An arginine on a β-strand, with a tryptophan close by, dominated the site on the target, a DUF2442 domain-containing protein from Bacillota. In the starting binder, an antibody Fv, aromatic side chains from the heavy chain gathered around it. All structures and effects on binding described here were computed, and none was tested by experiment.

Target sequence: MYIVDGIAYAGDRKPVIRIRGVRPLEDYKLWLRFNTGEARVFDFKPLLNEPGFVPLQDPKVFCGVYIDYGVTAWNNGNIDIAPEYLYENSTPAEDVV

Starting Fv: VH: QVQLVQSGAEVKKPGASVKVSCKASGYTFTDDFVNWMRQAPGQGLEWMGWIITSYGKATYADKFQGRVTFTLDTSISTAYMELSRLRSDDTAVYYCARPEDDDHFALAYWGQGTLVTVSS VL: DVVMTQSPLSLPVTLGQPASISCRSSQSLLRSRGNASLHWYLQKPGQSPQLLIYLLSNRYSGVPDRFSGSGSGTDFTLKISRVEAEDVGVYYCMQAFGVYSTFGQGTKLEIK

Modelled complex:
């Protein structure tokens, strides 16, 4: 249990997830480095038709991804996505054996 | 100390293949973007593509798509570039390089280069 | 793909004089906060390329402060305030904006 602004919440306080590295890949995928040290790959294709993400359908816009204070952003910050969402919905980058 | 050491010079005939190695030391190999470039005699640098060592995914410049293959052997911290169906205009020095930082991907560390000569 | 165009391709310079090399991209390389995904390299005779400037204007470790980079989203300049003999070689700009990277053609700096 932890308390924020006088309200008690069940469970442990979760760490803040931040993006430390980003690189666009082919086929609307992102390579991501998190503040946990983990590298993960996120597939953005399922989101491309969602309101607010439609501009990313243009590959030139999608490839313009950058990090703004630990958050992935596009289009001068008009488009972003929560680091926690990327973390929870990405797959680990795997070693090639 | 980060080092990239490449295999020695090769002489090949047209139609053959060449495989250049790039052995890494001084860092964790599986956290890397190994880039491949070439430079024909008297010419500029040409980016061929990259491979993500933690993911094994390669990306190739359009010019080389279908003729080049990047592979890894992570057990010996080594990346490979194989170029097939060699032509005389593939004669060049081939470089591997990697970035220092995940954010900007500027190529801070370069191998010494491998001369590949294609002659009949 | 993003086309990178350098000028001049050949740059003879008198020792101790300034030098300026231009690079232009076919699309904007701007990131946030005044940065651009544009890097500069020097290849000295008989050597592998070495990184000079990253993200438009940041000098890499060990690079003398006579080297500076500047530019807009599509037009970039590398300046050397006072050319020294050790600055001889070929200078390349490189974009690393998207999935692919592209080098400019190179600018050969020589002492006249």
């Amino acid at each position: 249990m932890y308390i924020v602004d006088g309200i008690a919440y069940a469970g442990d306080r979760k760490p803040v997830i931040r993006i430390r590295g980003v690189r666009p890949l082919e086929d609307y995928k992102l390579w991501l480095r998190f503040n946990t040290g983990e590298a993960r790959v996120f597939d953005f294709k399922p989101l491309l038709n969602e309101p607010g993400f439609v501009p990313l359908q243009d590959p030139k816009v999608f490839c313009g991804v950058y990090i703004d204070y630990g958050v992935t952003a596009w289009n001068n910050g008009n488009i972003d996505i929560a680091p926690e969402y990327l973390y929870e919905n990405s797959t680990p980058a795997e070693d090639v054996v | 100390q980060v080092q990239l050491v490449q295999s020695g010079a090769e002489v090949k005939k047209p139609g053959a293949s060449v495989k250049v190695s790039c052995k890494a030391s001084g860092y964790t190999f599986t956290d890397d973007f190994v880039n491949w470039m070439r430079q024909a005699p008297g010419q500029g640098l040409e980016w061929m593509g990259w491979i993500i060592t933690s993911y094994g995914k390669a990306t190739y410049a359009d010019k080389f798509q279908g003729r080049v293959t990047f592979t890894l052997d992570t057990s010996i911290s080594t990346a490979y570039m194989e170029l097939s169906r060699l032509r005389s205009d593939d004669t060049a020095v081939y470089y591997c390089a990697r970035p220092e930082d995940d954010d900007h991907f500027a190529l801070a560390y370069w191998g010494q280069g491998t001369l590949v000569t294609v002659s009949s | 793909d993003v086309v990178m165009t350098q000028s001049p391709l050949s740059l003879p310079v008198t020792l101790g004089q300034p030098a300026s090399i231009s690079c232009r991209s076919s699309q904007s390389l701007l990131r946030s906060r005044g940065n651009a995904s544009l890097h500069w390299y020097l290849q000295k005779p008989g050597q592998s390329p070495q990184l000079l400037i990253y993200l438009l204007s940041n000098r890499y470790s060990g690079v003398p402060d006579r080297f500076s980079g500047s530019g807009s989203g599509t037009d970039f300049t590398l300046k050397i305030s006072r050319v020294e003999a050790e600055d001889v070689g070929v200078y390349y700009c490189m974009q690393a904006f998207g999935v692919y990277s592209t080098f400019g053609q190179g600018t050969k700096l020589e002492i006249k």

The prefixes H: and L: mark the binder's heavy and light chains, and unprefixed residues belong to the target. Numbering is sequential along each chain.

With the first candidate, H:F105Q, predicted binding held steady. The CDR-H3 phenylalanine had rested against R23 and W31, whereas glutamine left W31 and hydrogen-bonded to R23, as did the nearby loop backbone. Polar gains may have offset the lost ring, and the starting design was retained.

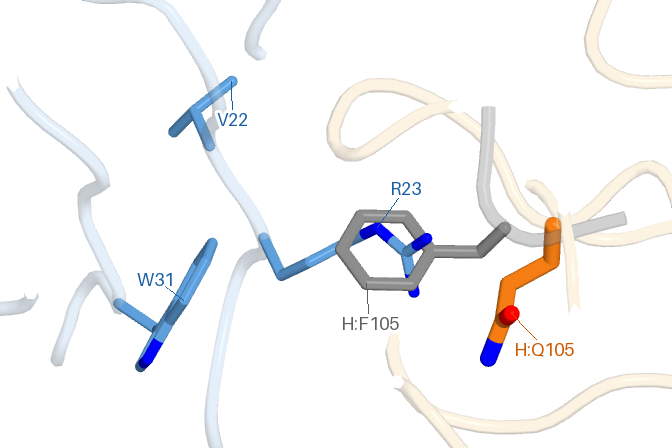
H:F105Q beside V22, R23 and W31, with the old side chain gray, the new one orange and target residues blue. Dashes in these pictures mark polar contacts in a single prediction; a bond that most other predictions lack is treated as absent in the text.

The H:S54E+H:D102N variant was predicted to bind less avidly than the starting design. Glutamate touched A39 but lacked the serine's backbone hydrogen bonds with E94 and D95. Neutral asparagine stayed against W31 but gave up the salt bridge to R33. Either loss could have been responsible.

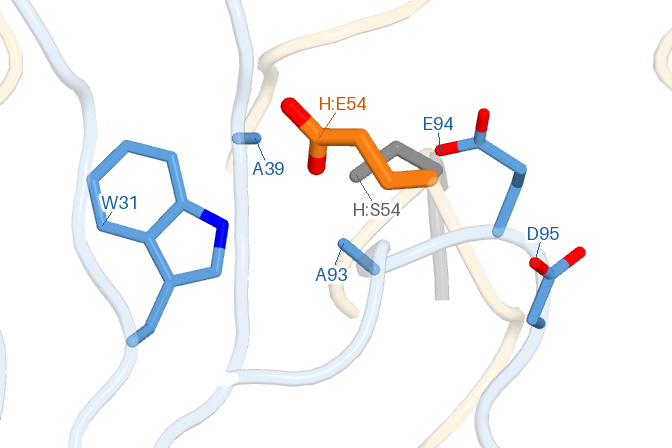
H:S54E with A39, E94 and D95.

With H:Y55F+H:F105W, the modeled association seemed to improve, and both mutations were carried forward. In CDR-H2, H:F55 kept V41 and A93 and reached V96, while losing L25 and a backbone bond with E94. H:W105 preserved the packing on R23 and W31, extended it to V22, and hydrogen-bonded to the V22 backbone. An indole offers both a broad face and an NH donor, which plausibly suited this strand, although the effects of the two mutations were not separated.

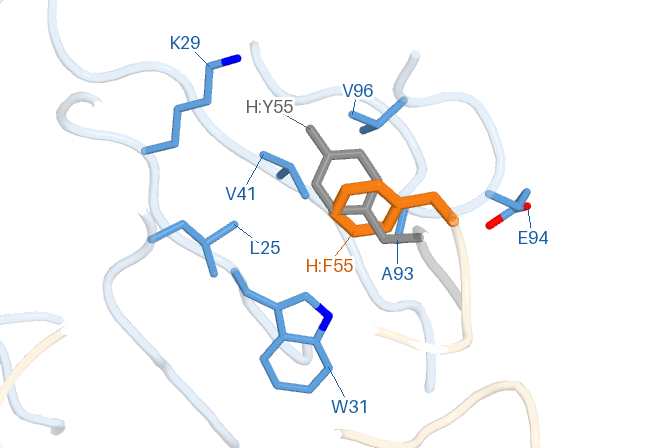
H:Y55F among L25, V41, A93 and V96.

With H:W105P+L:S32Q, computed binding weakened. Proline only grazed R23, forfeiting the tryptophan's packing and its bond to V22. That loss probably outweighed anything offered by the CDR-L1 glutamine, which kept Y66 and added N76.

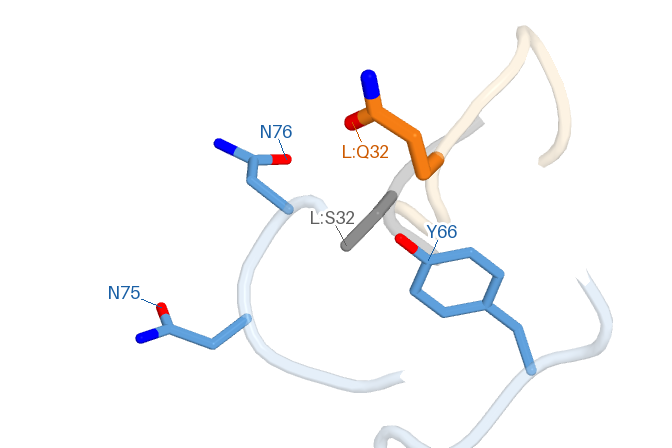
L:S32Q near Y66 and N76.

The H:D31Y+L:Y100I candidate was expected to bind less avidly than the best design so far. Tyrosine in CDR-H1 lay against R33 and A39 and bonded to R33 through its backbone, but had no charge to sustain the aspartate's salt bridge. In CDR-L3, isoleucine lost the hydrogen bond to E26 and found no lasting partner.

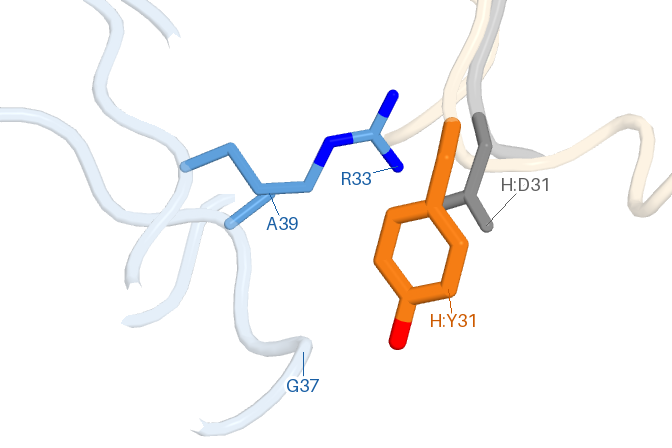
H:D31Y beside R33 and A39.

With L:R33D+L:Y100S, the predicted association deteriorated sharply. Aspartate met Y66, where the CDR-L1 arginine had made no stable contact, and serine let go of E26. These modest contact changes did not explain so large a decline.

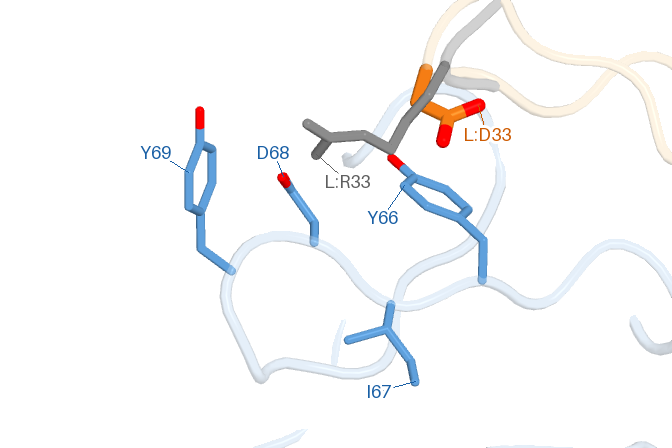
L:R33D near Y66, I67, D68 and Y69.

With H:D32Y+H:D102H, predicted binding improved, and this became the best design so far. Histidine surrendered the salt bridge to R33 but settled against G21, W31 and R33, pairing its backbone with that of V22. A close fit to the strand may have mattered more here than charge. H:Y32, like the aspartate before it, made no persistent contact, though an indirect contribution remained possible. Elsewhere, the L:A96 backbone gained a bond to R23.

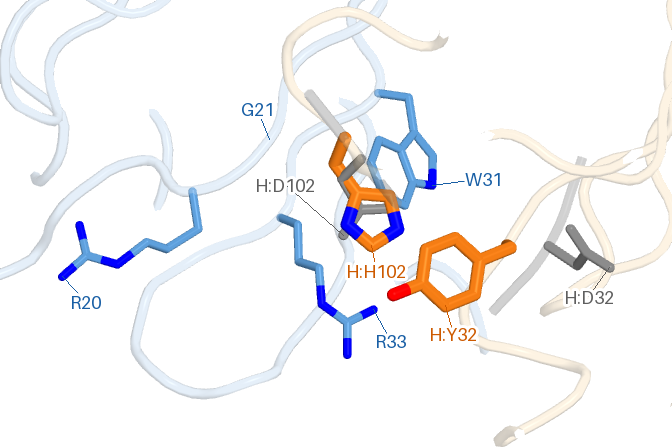
H:D32Y+H:D102H with R20, G21, W31 and R33.

The L:Y100K variant was expected to bind about as well as the best design so far, and was not adopted. A salt bridge to E26 replaced the tyrosine's hydrogen bond and packing there, apparently an even exchange.

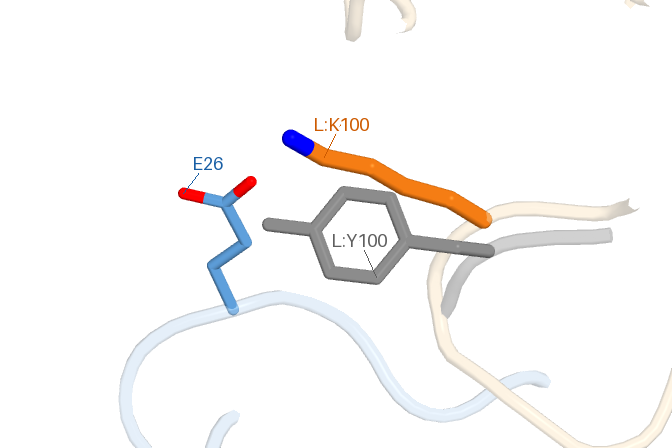
L:Y100K beside E26.

With L:R33D alone, the modeled association seemed to deteriorate. In this background the arginine's backbone had bonded to N76. Aspartate lay against Y66 instead, and its neighbors rearranged: L:S32 gained bonds to G64, while L:Q27 left K60 and L:R31 left Y66. Reversing the charge may have unsettled the loop, or been unwelcome near the acidic D68.

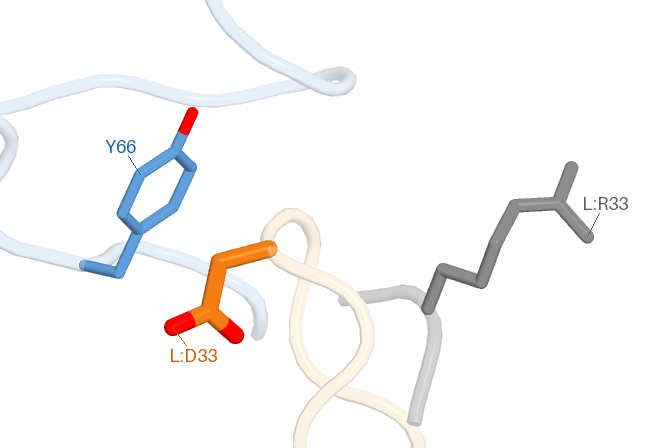
L:R33D near Y66, with the earlier binder superimposed on the new pose.

With H:W50Y, computed binding was essentially unchanged, so tryptophan stayed. Its packing on R23 gave way to glancing contacts with R23, P24 and L25. H:F33 came into contact with R23, perhaps compensating for the smaller ring.

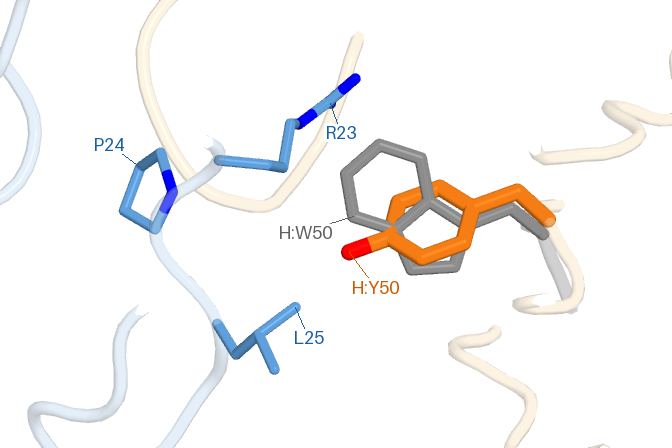
H:W50Y beside R23, P24 and L25.

The H:S54W+H:F55Y candidate was predicted to bind far less avidly than the best design so far. Serine had merely brushed A93, whereas tryptophan pressed against A93 and E94 and hydrogen-bonded to the latter. Tyrosine kept A93 and V96 and added E94, while L:Y100 lost its packing on E26. The contacts left the outcome unexplained, though adjacent bulky rings might have strained the loop.

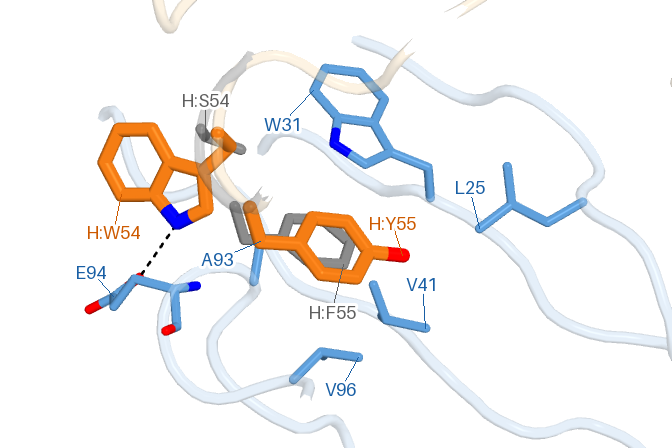
H:S54W+H:F55Y with A93, E94 and V96.

With L:Y100S alone, the predicted association seemed to hold, and tyrosine was retained. Serine abandoned E26 and only skimmed R23, suggesting that the E26 contact was dispensable. In hindsight, suspicion for the earlier paired declines fell more on H:D31Y and L:R33D.

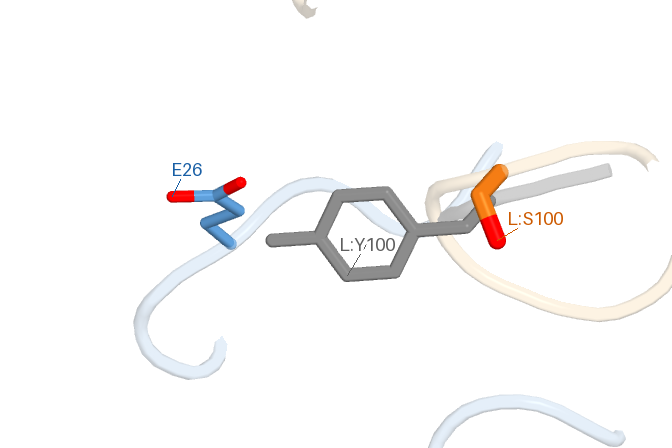
L:Y100S with E26.

With H:D31E+L:A96D, modeled binding weakened. The longer glutamate still touched R33 and bonded to it through the backbone, but lost the salt bridge despite its unchanged charge. L:D96 lost the alanine's backbone bond to R23, and H:H102 slipped off W31. Either mutation could have disturbed the fit around the target's arginines.

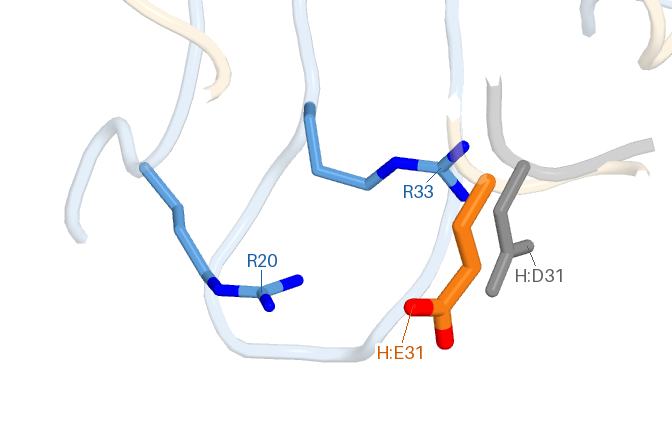
H:D31E near R20 and R33.

The H:F55Y+H:H102G variant was predicted to bind less avidly than the best design so far. Tyrosine touched A93 and V96 just as phenylalanine had. Glycine preserved the backbone pairing with V22 but had no side chain to cover G21, W31 and R33, which made it the more probable cause.

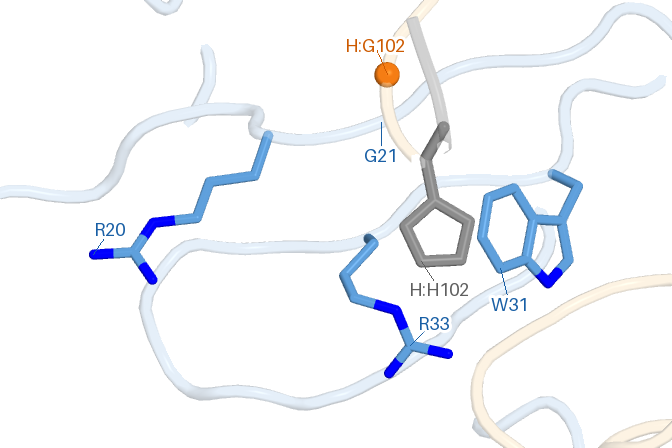
H:H102G with G21, W31 and R33.

With H:F55W, the computed association seemed to improve, and the mutation was kept. Phenylalanine had touched A93 and V96, while tryptophan released V96 and spanned V41, A93, E94 and D95. Next to it, H:S54 gained a hydrogen bond to the A93 backbone. The larger ring presumably made a better bridge between the V41 strand and the target's C-terminal loop.

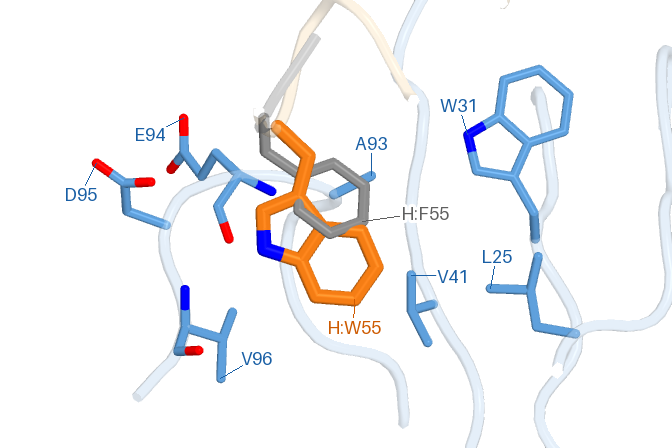
H:F55W among V41, A93, E94, D95 and V96.

With H:H102D+H:W105F, which restored the starting residues at both positions, predicted binding weakened. Aspartate regained the R33 salt bridge while keeping the backbone pairing with V22 and the packing on W31 and R33. Phenylalanine still met R23 and W31 but lost both packing and hydrogen bonding with V22. This pointed to the value of the indole, without isolating it.

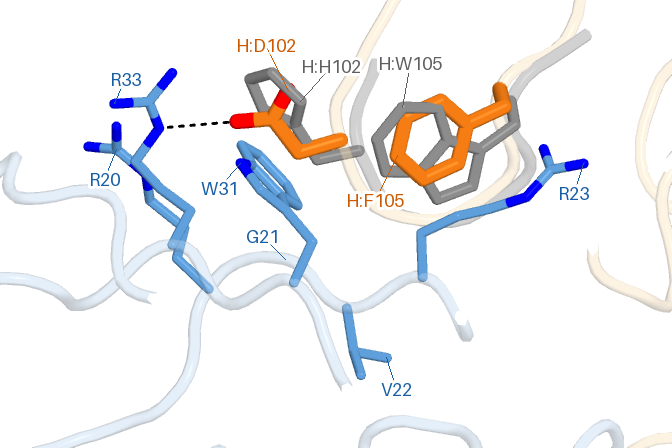
H:H102D+H:W105F with V22, R23, W31 and R33.

The best design overall therefore carried H:D32Y+H:Y55W+H:D102H+H:F105W relative to the start. It was predicted to bind far better than the starting Fv, and its interface was modeled with confidence.

Final Fv: VH: QVQLVQSGAEVKKPGASVKVSCKASGYTFTDYFVNWMRQAPGQGLEWMGWIITSWGKATYADKFQGRVTFTLDTSISTAYMELSRLRSDDTAVYYCARPEDHDHWALAYWGQGTLVTVSS VL: DVVMTQSPLSLPVTLGQPASISCRSSQSLLRSRGNASLHWYLQKPGQSPQLLIYLLSNRYSGVPDRFSGSGSGTDFTLKISRVEAEDVGVYYCMQAFGVYSTFGQGTKLEIK

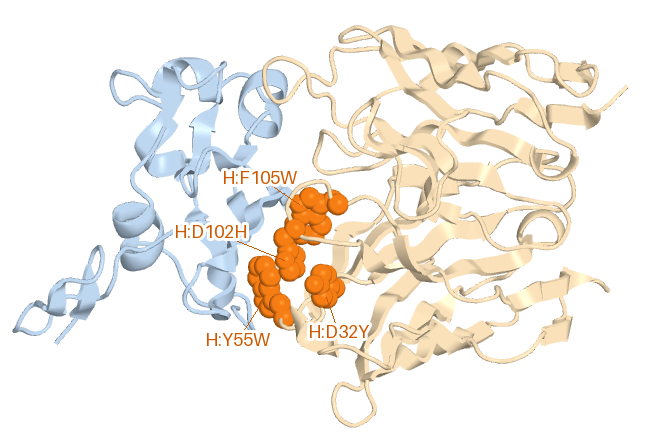
The final complex, with the target pale blue, the binder pale orange and side chains that differ from the start as orange spheres.

The predictions favored a binder that covered R23 and W31 with rings while hydrogen-bonding to the backbone of V22. Tryptophan at H:105 and histidine at H:102 did this, although each arrived with a partner mutation. The clearest single preference was for tryptophan at H:55, spread over V41 and A93 to D95, with a small serine beside it at H:54. Around this core, the favored design kept aspartate at H:31 for the salt bridge to R33, alanine at L:96 with its backbone bonded to R23, and arginine at L:33. L:100 tolerated lysine or serine, and H:50 accepted tyrosine.

The models disfavored aspartate at L:33. On the weaker evidence of paired mutations, they also argued against proline at H:105, glycine at H:102, bulk or negative charge at H:54, aspartate at L:96, and replacements at H:31 that broke its salt bridge. Extra contacts or a new salt bridge alone did not guarantee better predicted binding.